# Fitting a minibinder to a Kineococcus ester cyclase

The target is an ester cyclase from Kineococcus, or possibly one domain of it: MSTNQVSTPHQVSTLLQRFALDPWNTGDLDGLDETTGEGYVLRGEPGQGDGTLQDLKDTIATYRSAFPDLTMTVEETIAQDERLAYRWTMRGTHRGDFEGIAPTGRAVTFRGITIVHLCDGEVVEDRYESSSPSTQQQLTGS

The starting design is a 65-residue minibinder: SEPVVVRLDENFEVKGSEEFLEEMIDLVEQYLEKYPDGEEGGFISRERAEELLKILREYLEKVRQ

This is the structural model for those sequences.
Amino acid sequence: MSTNQVSTPHQVSTLLQRFALDPWNTGDLDGLDETTGEGYVLRGEPGQGDGTLQDLKDTIATYRSAFPDLTMTVEETIAQDERLAYRWTMRGTHRGDFEGIAPTGRAVTFRGITIVHLCDGEVVEDRYESSSPSTQQQLTGS
Amino acid sequence: SEPVVVRLDENFEVKGSEEFLEEMIDLVEQYLEKYPDGEEGGFISRERAEELLKILREYLEKVRQ
Repeated sequence: MSTNQVSTPHQVSTLLQRFALDPWNTGDLDGLDETTGEGYVLRGEPGQGDGTLQDLKDTIATYRSAFPDLTMTVEETIAQDERLAYRWTMRGTHRGDFEGIAPTGRAVTFRGITIVHLCDGEVVEDRYESSSPSTQQQLTGS
Repeated sequence: SEPVVVRLDENFEVKGSEEFLEEMIDLVEQYLEKYPDGEEGGFISRERAEELLKILREYLEKVRQ
């Protein structure tokens, strides 16, 4: 009953704390297990395959290793019934290896919008669009 | 058609695929159906929601060209 909708600001804030803020800001990946449902899918771009919850966990770990001071903030949200969209910004400093690129000391900023679909209050579908320039472009100047 | 960078605020640009724009539009429309004034139980004002719809629909039109 309490999981049929996530549509009040308080309910949305609680979900995003465990699904997004805690994993990205602290490395507490347990929040992902707590907030996702069976069949969770990370939707890929057209022409790419879909990802799993483990793929999301791996991505978070990779980014946190390369940018130990990485911080996500949620700038704006809108939710209705079984869907939640949130606009986010992440900032960090390149201090660890990232995809073969040795630490550059450069500051990076990433922005995006994520739309998640909920089933009984749990995230089952996750899609995002992120800003340009990409992480790799910011680190290499390409 | 190529994705269009969606600018939702003056300082924010994202890639806006057709599917993403359609999903955002549907979400905002459903929000306004439930909260026609966008007040007390909602997240944003009706004015802001209508502004978002205008922006999203303009970008969707560009993506479909």

The site lies mostly on the target's strands, where greasy Ile78, Ile113 and Ile115 sit among charged residues such as Glu76, Arg87 and Arg127. Every structure and outcome here is computed, with no experimental check.

Each mutant is compared with the baseline, the best design so far. The starting design has no reliably modelled position on the target.

## The binder's strands, first helix and loops

Problem: Does Ser17Asp + Leu27Met make the binder stick better?

Solution: No, predicted binding stays roughly where it was. A loop gains an acid and the first helix gains a more flexible greasy residue, but the binder remains unplaced. The baseline stands.

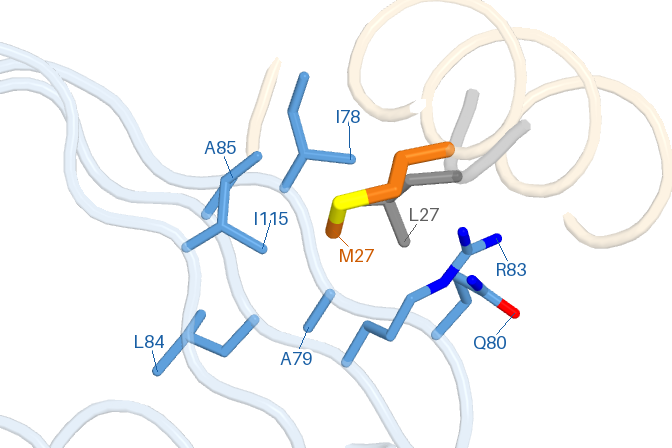
Leu27Met near target Ile78, Gln80 and Ala85, with the old side chain gray, the new one orange and target residues blue. Dashes in these pictures mark polar contacts in a single prediction; the text follows the consensus of the predictions, so the two can differ.

Problem: Is Asn11Phe + Phe20Lys likely to hurt the interaction?

Solution: Yes, it is predicted to hurt. A polar loop residue turns aromatic, while an aromatic in the first helix turns positive. Neither design docks convincingly, so contacts cannot explain the drop.

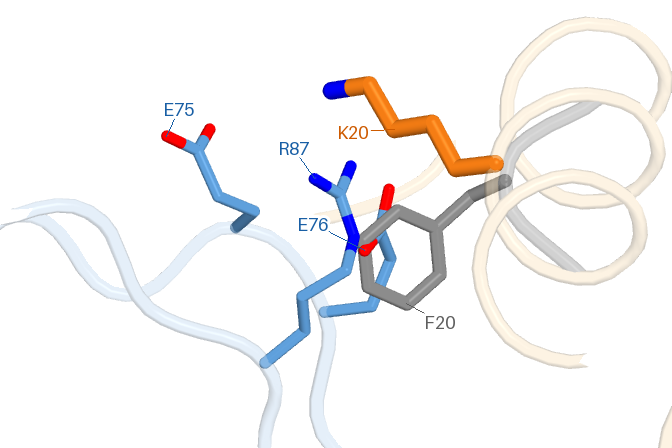
Phe20Lys near target Glu75, Glu76 and Arg87, with the old binder overlaid on the new pose.

Problem: Will Ile44Tyr + Arg48Asp let the binder engage the target more strongly?

Solution: No, less strongly in the model. Loop position 44 grows bulkier and position 48, in the second helix, reverses its charge. Their effects cannot be separated, and both are dropped.

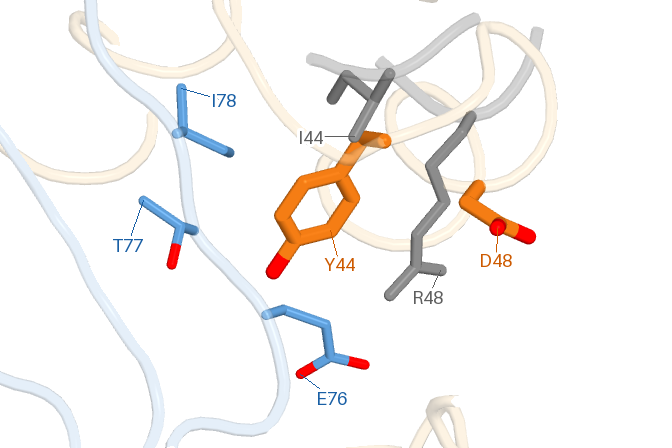
Ile44Tyr + Arg48Asp near target Glu76, Thr77 and Ile78.

Problem: Does Glu13Lys + Phe20His improve the binder's hold?

Solution: No, predicted binding gets worse. The second strand has a charge reversed, and helix position 20 again becomes more polar. There are no dependable contacts to interpret.

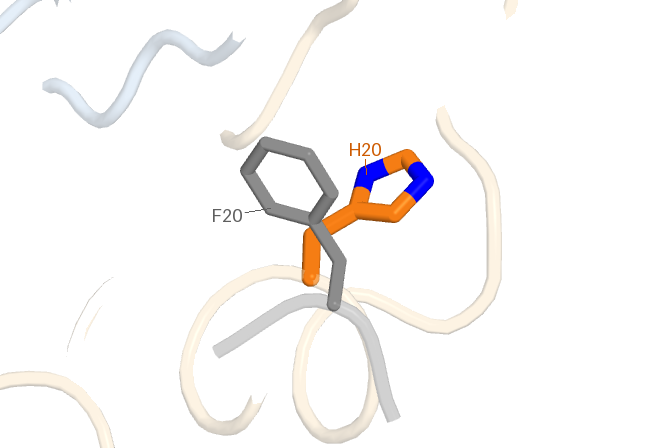
Phe20His with the old binder overlaid on the new pose and no target residue close enough to draw.

Problem: Is Glu13Lys + Lys15Ala likely to weaken binding?

Solution: Yes, the model expects it to. Both mutations lie on the second strand. Lys13 has now appeared in two weaker mutants, which makes it a suspect, though it is never tested alone.

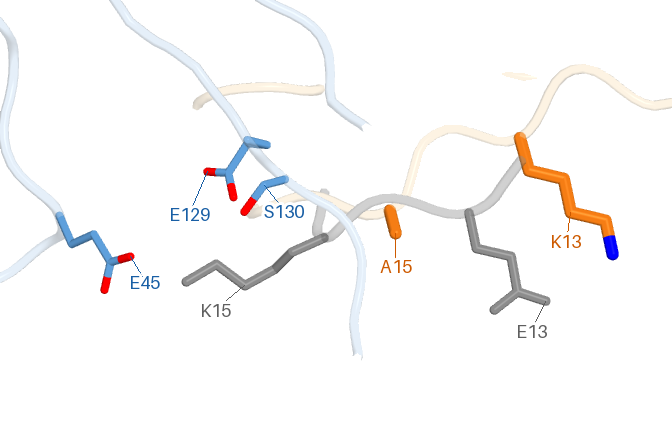
Lys15Ala and Glu13Lys near target Glu45, Glu129 and Ser130.

Problem: Will Glu13Asp make the binder engage more strongly?

Solution: No, about as strongly by prediction. This strand residue loses a carbon but keeps its negative charge, and the placement stays uncertain. Glu13 remains.

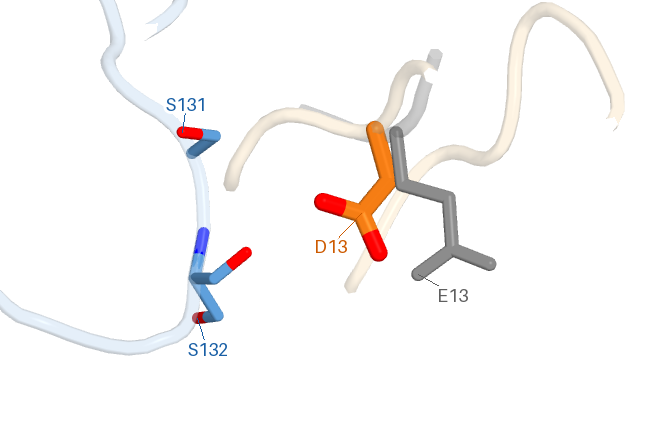
Glu13Asp near target Ser131 and Ser132.

Problem: Does Leu27Lys + Lys34Asn help the binder stick?

Solution: No, computed binding worsens. The first helix gains a charge at one position and loses one at another. Since methionine was tolerated at 27, that position may prefer a greasy chain, though no contacts confirm it here.

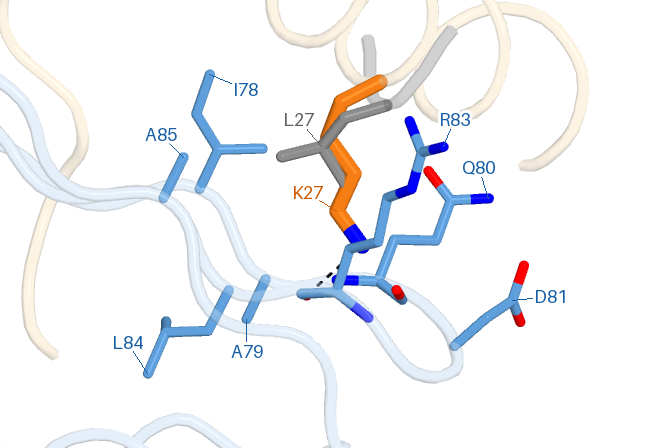
Leu27Lys near target Ile78, Gln80, Arg83 and Ala85.

Problem: Is Phe12Trp likely to harm the interaction?

Solution: No, the predicted interaction stays about the same. A larger aromatic on the second strand still leaves the binder without a settled position, and it is not kept.

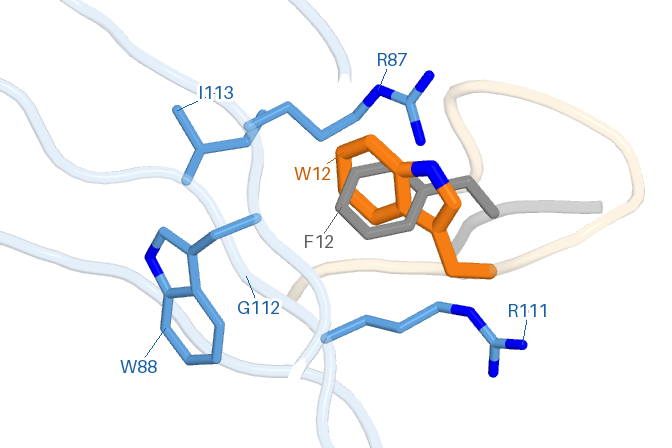
Phe12Trp near target Arg87, Trp88, Arg111 and Ile113.

Problem: Will Leu8Ile + Phe20Lys strengthen engagement?

Solution: No, weaker engagement is predicted. The first-strand swap is chemically mild, whereas Lys20 puts a charge in place of a hydrophobic ring. Every mutant with a polar residue at 20 has fared worse, although each carries a second mutation.

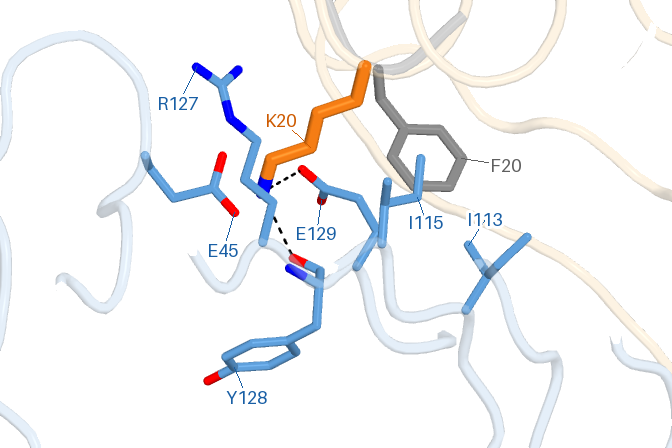
Phe20Lys near target Ile113, Ile115, Arg127 and Glu129.

Problem: Does Met24Gln + Ile44Trp make the binder stick better?

Solution: No, modelled binding is worse. The first helix loses a greasy side chain and the loop gains a very large one. With no trustworthy pose, either could be responsible.

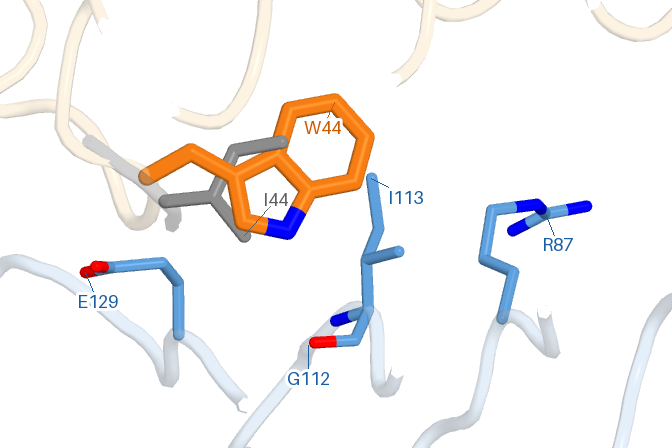
Ile44Trp near target Arg87, Ile113 and Glu129, with the old binder overlaid on the new pose.

Problem: Is Leu27Tyr + Tyr31Arg likely to hurt binding?

Solution: Yes, it likely does, according to the prediction. These residues sit a turn apart on the first helix, so together they make one face bulkier and more polar. The docking is too uncertain to say more.

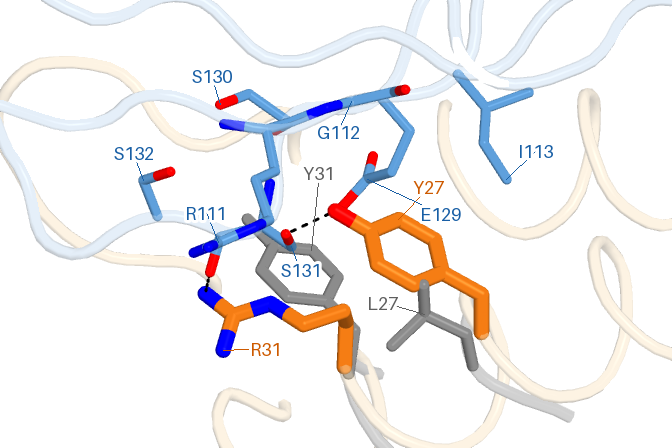
Leu27Tyr + Tyr31Arg near target Arg111, Ile113 and Glu129, with the old binder overlaid on the new pose.

Problem: Will Val14Asp let the binder engage more strongly?

Solution: No, less strongly in the model, and here the mutation acts alone. Valine suits strands, while aspartate is a poor strand former and costly to bury, which may account for the loss. The starting design is still the baseline.

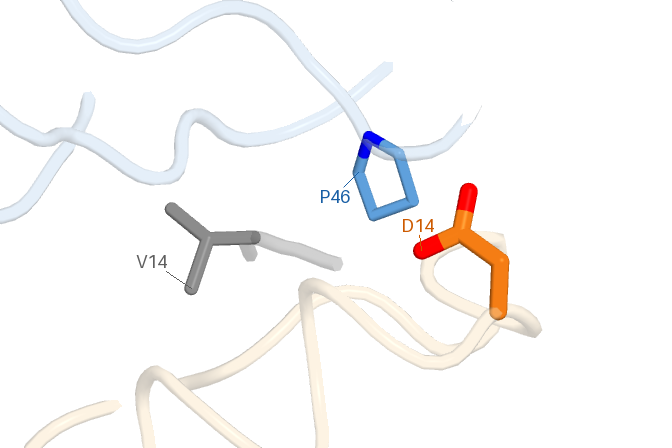
Val14Asp near target Pro46, with the old binder overlaid on the new pose.

## The loop after the first helix

Problem: Does Tyr35His make the binder stick better?

Solution: Yes, predicted binding improves greatly. Where the Tyr35 design had no settled placement, this one docks convincingly, with His35 hydrogen bonding to target Gln80. The smaller ring can donate or accept a hydrogen bond and plausibly suits that amide, though one bond may not explain so large a gain. This mutant becomes the baseline.

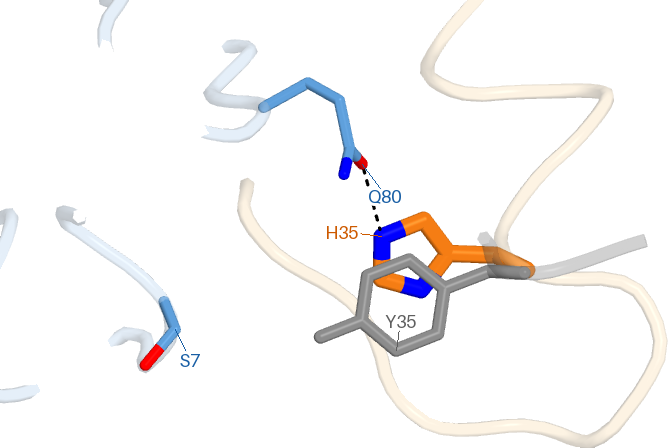
Tyr35His near target Ser7 and Gln80.

## Contacts across the target's strands

Problem: Is Phe12Tyr + Arg48Asp likely to hurt the interaction?

Solution: Yes, the predicted damage is large, and the reliable pose disappears. In the baseline, binder Phe12 rests against target Arg87, Arg111, Gly112 and Ile113. Binder Arg48 forms a salt bridge with target Glu76, despite lying near the like-charged Arg87.

Aspartate would replace that bridge with two facing acids. This is a plausible cause, but the added hydroxyl at 12 could contribute. Both mutations are dropped.

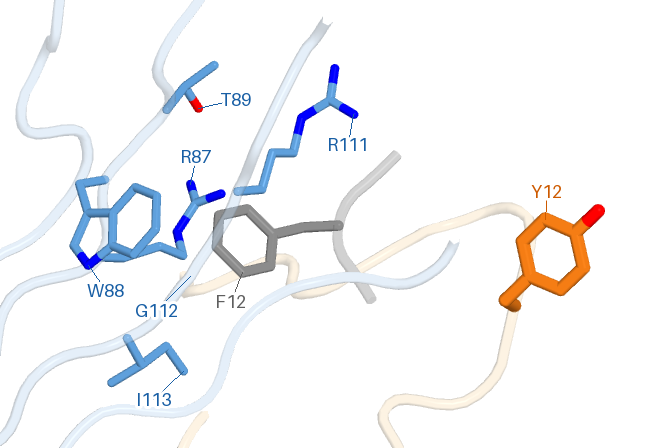
Phe12Tyr near target Arg87, Trp88, Arg111 and Ile113, with the mutant overlaid on the earlier design's pose.

Problem: Will Lys15Tyr + Gly16Met let the binder engage more strongly?

Solution: Yes, more strongly by prediction. Binder Tyr15 keeps the backbone hydrogen bond that Lys15 made with target Ser130, and it also leans against Ser132. Gly16 had no consistent contact, whereas Met16 just grazes target Ile113 and Glu129. Elsewhere, binder Phe20 now reaches target Tyr128.

Both new residues favor strands and add contact surface, so either may help. The pair joins His35 in the baseline.

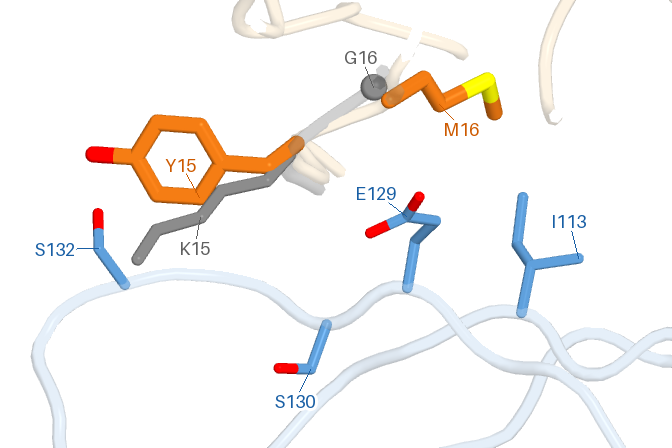
Lys15Tyr + Gly16Met near target Ile113, Glu129, Ser130 and Ser132.

Problem: Does Glu19Lys improve the binder's hold?

Solution: No, predicted binding stays roughly level. Glu19, on the first helix, forms a salt bridge with target Arg127. Lys19 still touches that arginine but brings like charges together, and binder Glu23 loses contact with target Ile115.

The contacts suggest a penalty and do not explain its absence. The baseline keeps Glu19.

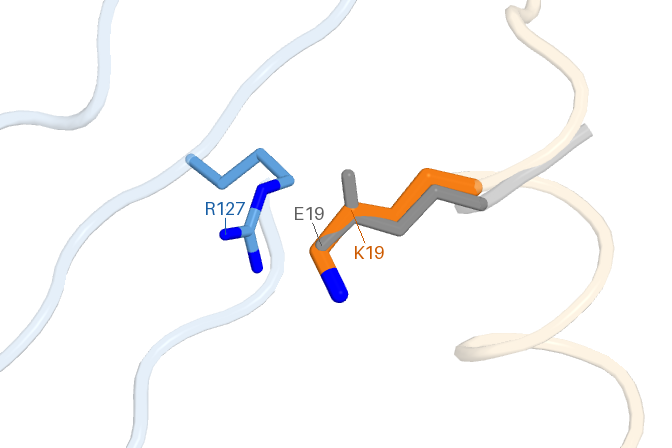
Glu19Lys beside target Arg127.

Problem: Is Phe12Tyr + Ile44Lys likely to weaken binding?

Solution: No, the modelled interaction stays about the same. Binder Tyr12 retains contact with target Arg87 and Arg111, gives up Ile113, touches Trp88, and hydrogen bonds to the backbone of Trp88 and Gly112. Binder Leu8 also meets target Arg87, while binder Val14 and Ser17 reach target Glu129.

In the loop, Lys44 abandons Ile44's contacts with target Glu76 and Ile78, and binder Phe43 loses target Ala79. Gains and losses may cancel, and neither mutation is kept. Tyrosine's tolerance here points toward Arg48Asp as the cause of the earlier collapse, although the baselines differ.

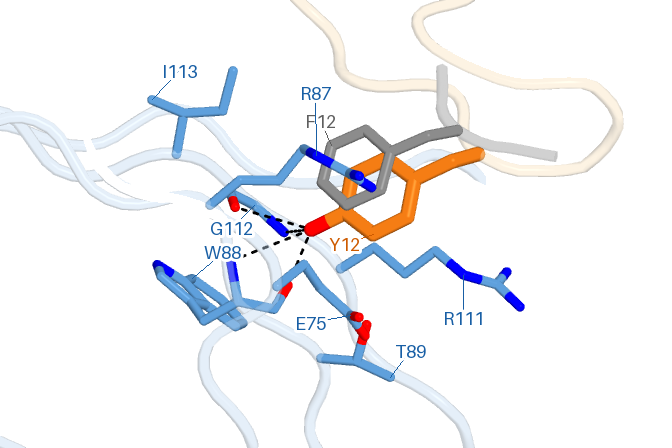
Phe12Tyr near target Arg87, Trp88, Arg111 and Gly112.

Problem: Will Val14Ile + Ile44Pro strengthen engagement?

Solution: No, predicted engagement is about as strong. Binder Ile14 keeps valine's contacts with target Gly112, Ile113 and Ser130 and adds Glu129, which also hydrogen bonds to binder Ser17. Pro44 holds target Ile78 but loses Glu76. These modest trades leave the baseline in place.

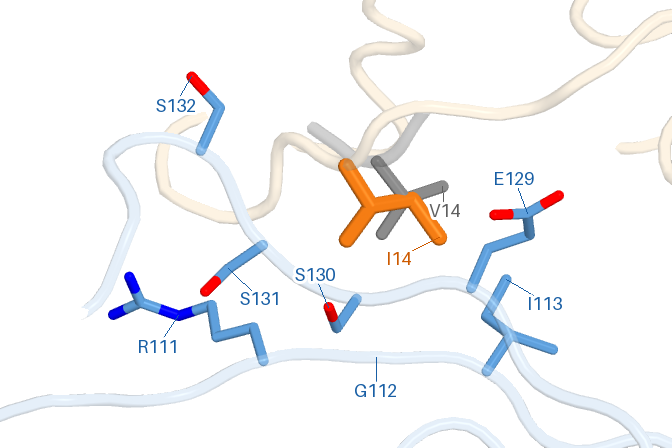
Val14Ile near target Gly112, Ile113, Glu129 and Ser130.

Problem: Does Phe20Met + Ile44Met make the binder stick better?

Solution: Yes, predicted binding improves. Each methionine keeps its predecessor's target partners: Ile113, Ile115, Arg127, Tyr128 and Glu129 for position 20, and Glu76 and Ile78 for position 44. Binder Phe12 gains target Trp88, Met16 settles against Ile113 and Ser17 hydrogen bonds to Glu129, while binder Leu8 leaves Ile113.

Flexible hydrophobic chains may let the surfaces fit more closely, but neither mutation can take sole credit. Both are kept.

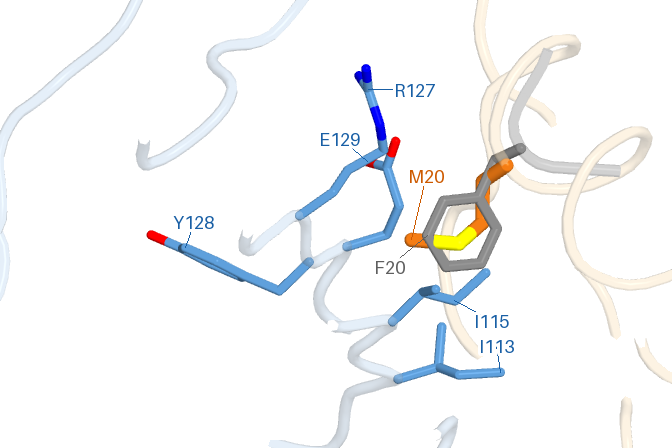
Phe20Met near target Ile113, Ile115, Arg127, Tyr128 and Glu129.

## The whole interface

The best design carries Lys15Tyr + Gly16Met + Phe20Met + Tyr35His + Ile44Met. It has a confidently modelled interface and is predicted to bind far better than the start.

Its sequence is: SEPVVVRLDENFEVYMSEEMLEEMIDLVEQYLEKHPDGEEGGFMSRERAEELLKILREYLEKVRQ

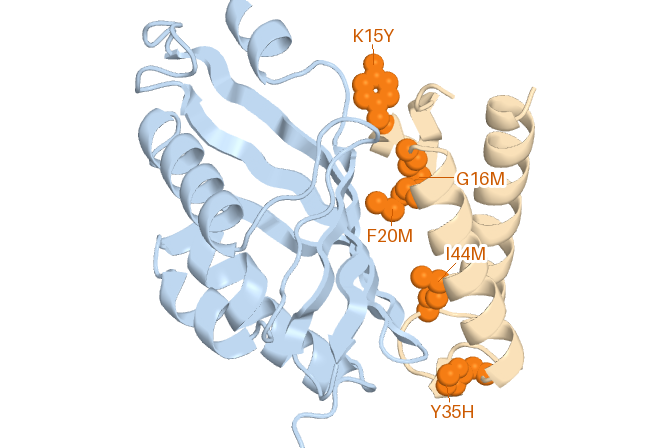
The final complex, with the target pale blue, the binder pale orange and side chains that differ from the start as orange spheres.

The predictions favor a hydrophobic centre. Binder Val14, Met16, Met20 and Met24 gather around target Ile113, while Leu27, Tyr31, Phe43 and Met44 surround target Ile78. An aromatic at binder position 12 lies against target Arg87 and Arg111, and Tyr15 pairs backbones with target Ser130.

Around that centre, the models favor matched polar groups. The clearest is binder His35 at target Gln80, the only single mutation to bring a gain. Binder Asp9, Asp26, Lys34 and Arg48 form salt bridges with target Arg87, Arg83, Asp81 and Glu76, respectively. Of these, only Arg48 is probed in a docked design, where keeping its positive charge looks important. The bridge from binder Glu19 appears dispensable.

The predictions argue most directly against aspartate at binder position 14. More tentatively, because the evidence comes from paired mutations, they disfavor an acid at 48, lysine at 13, polar residues at 20, 24 and 27, and large aromatics at 44.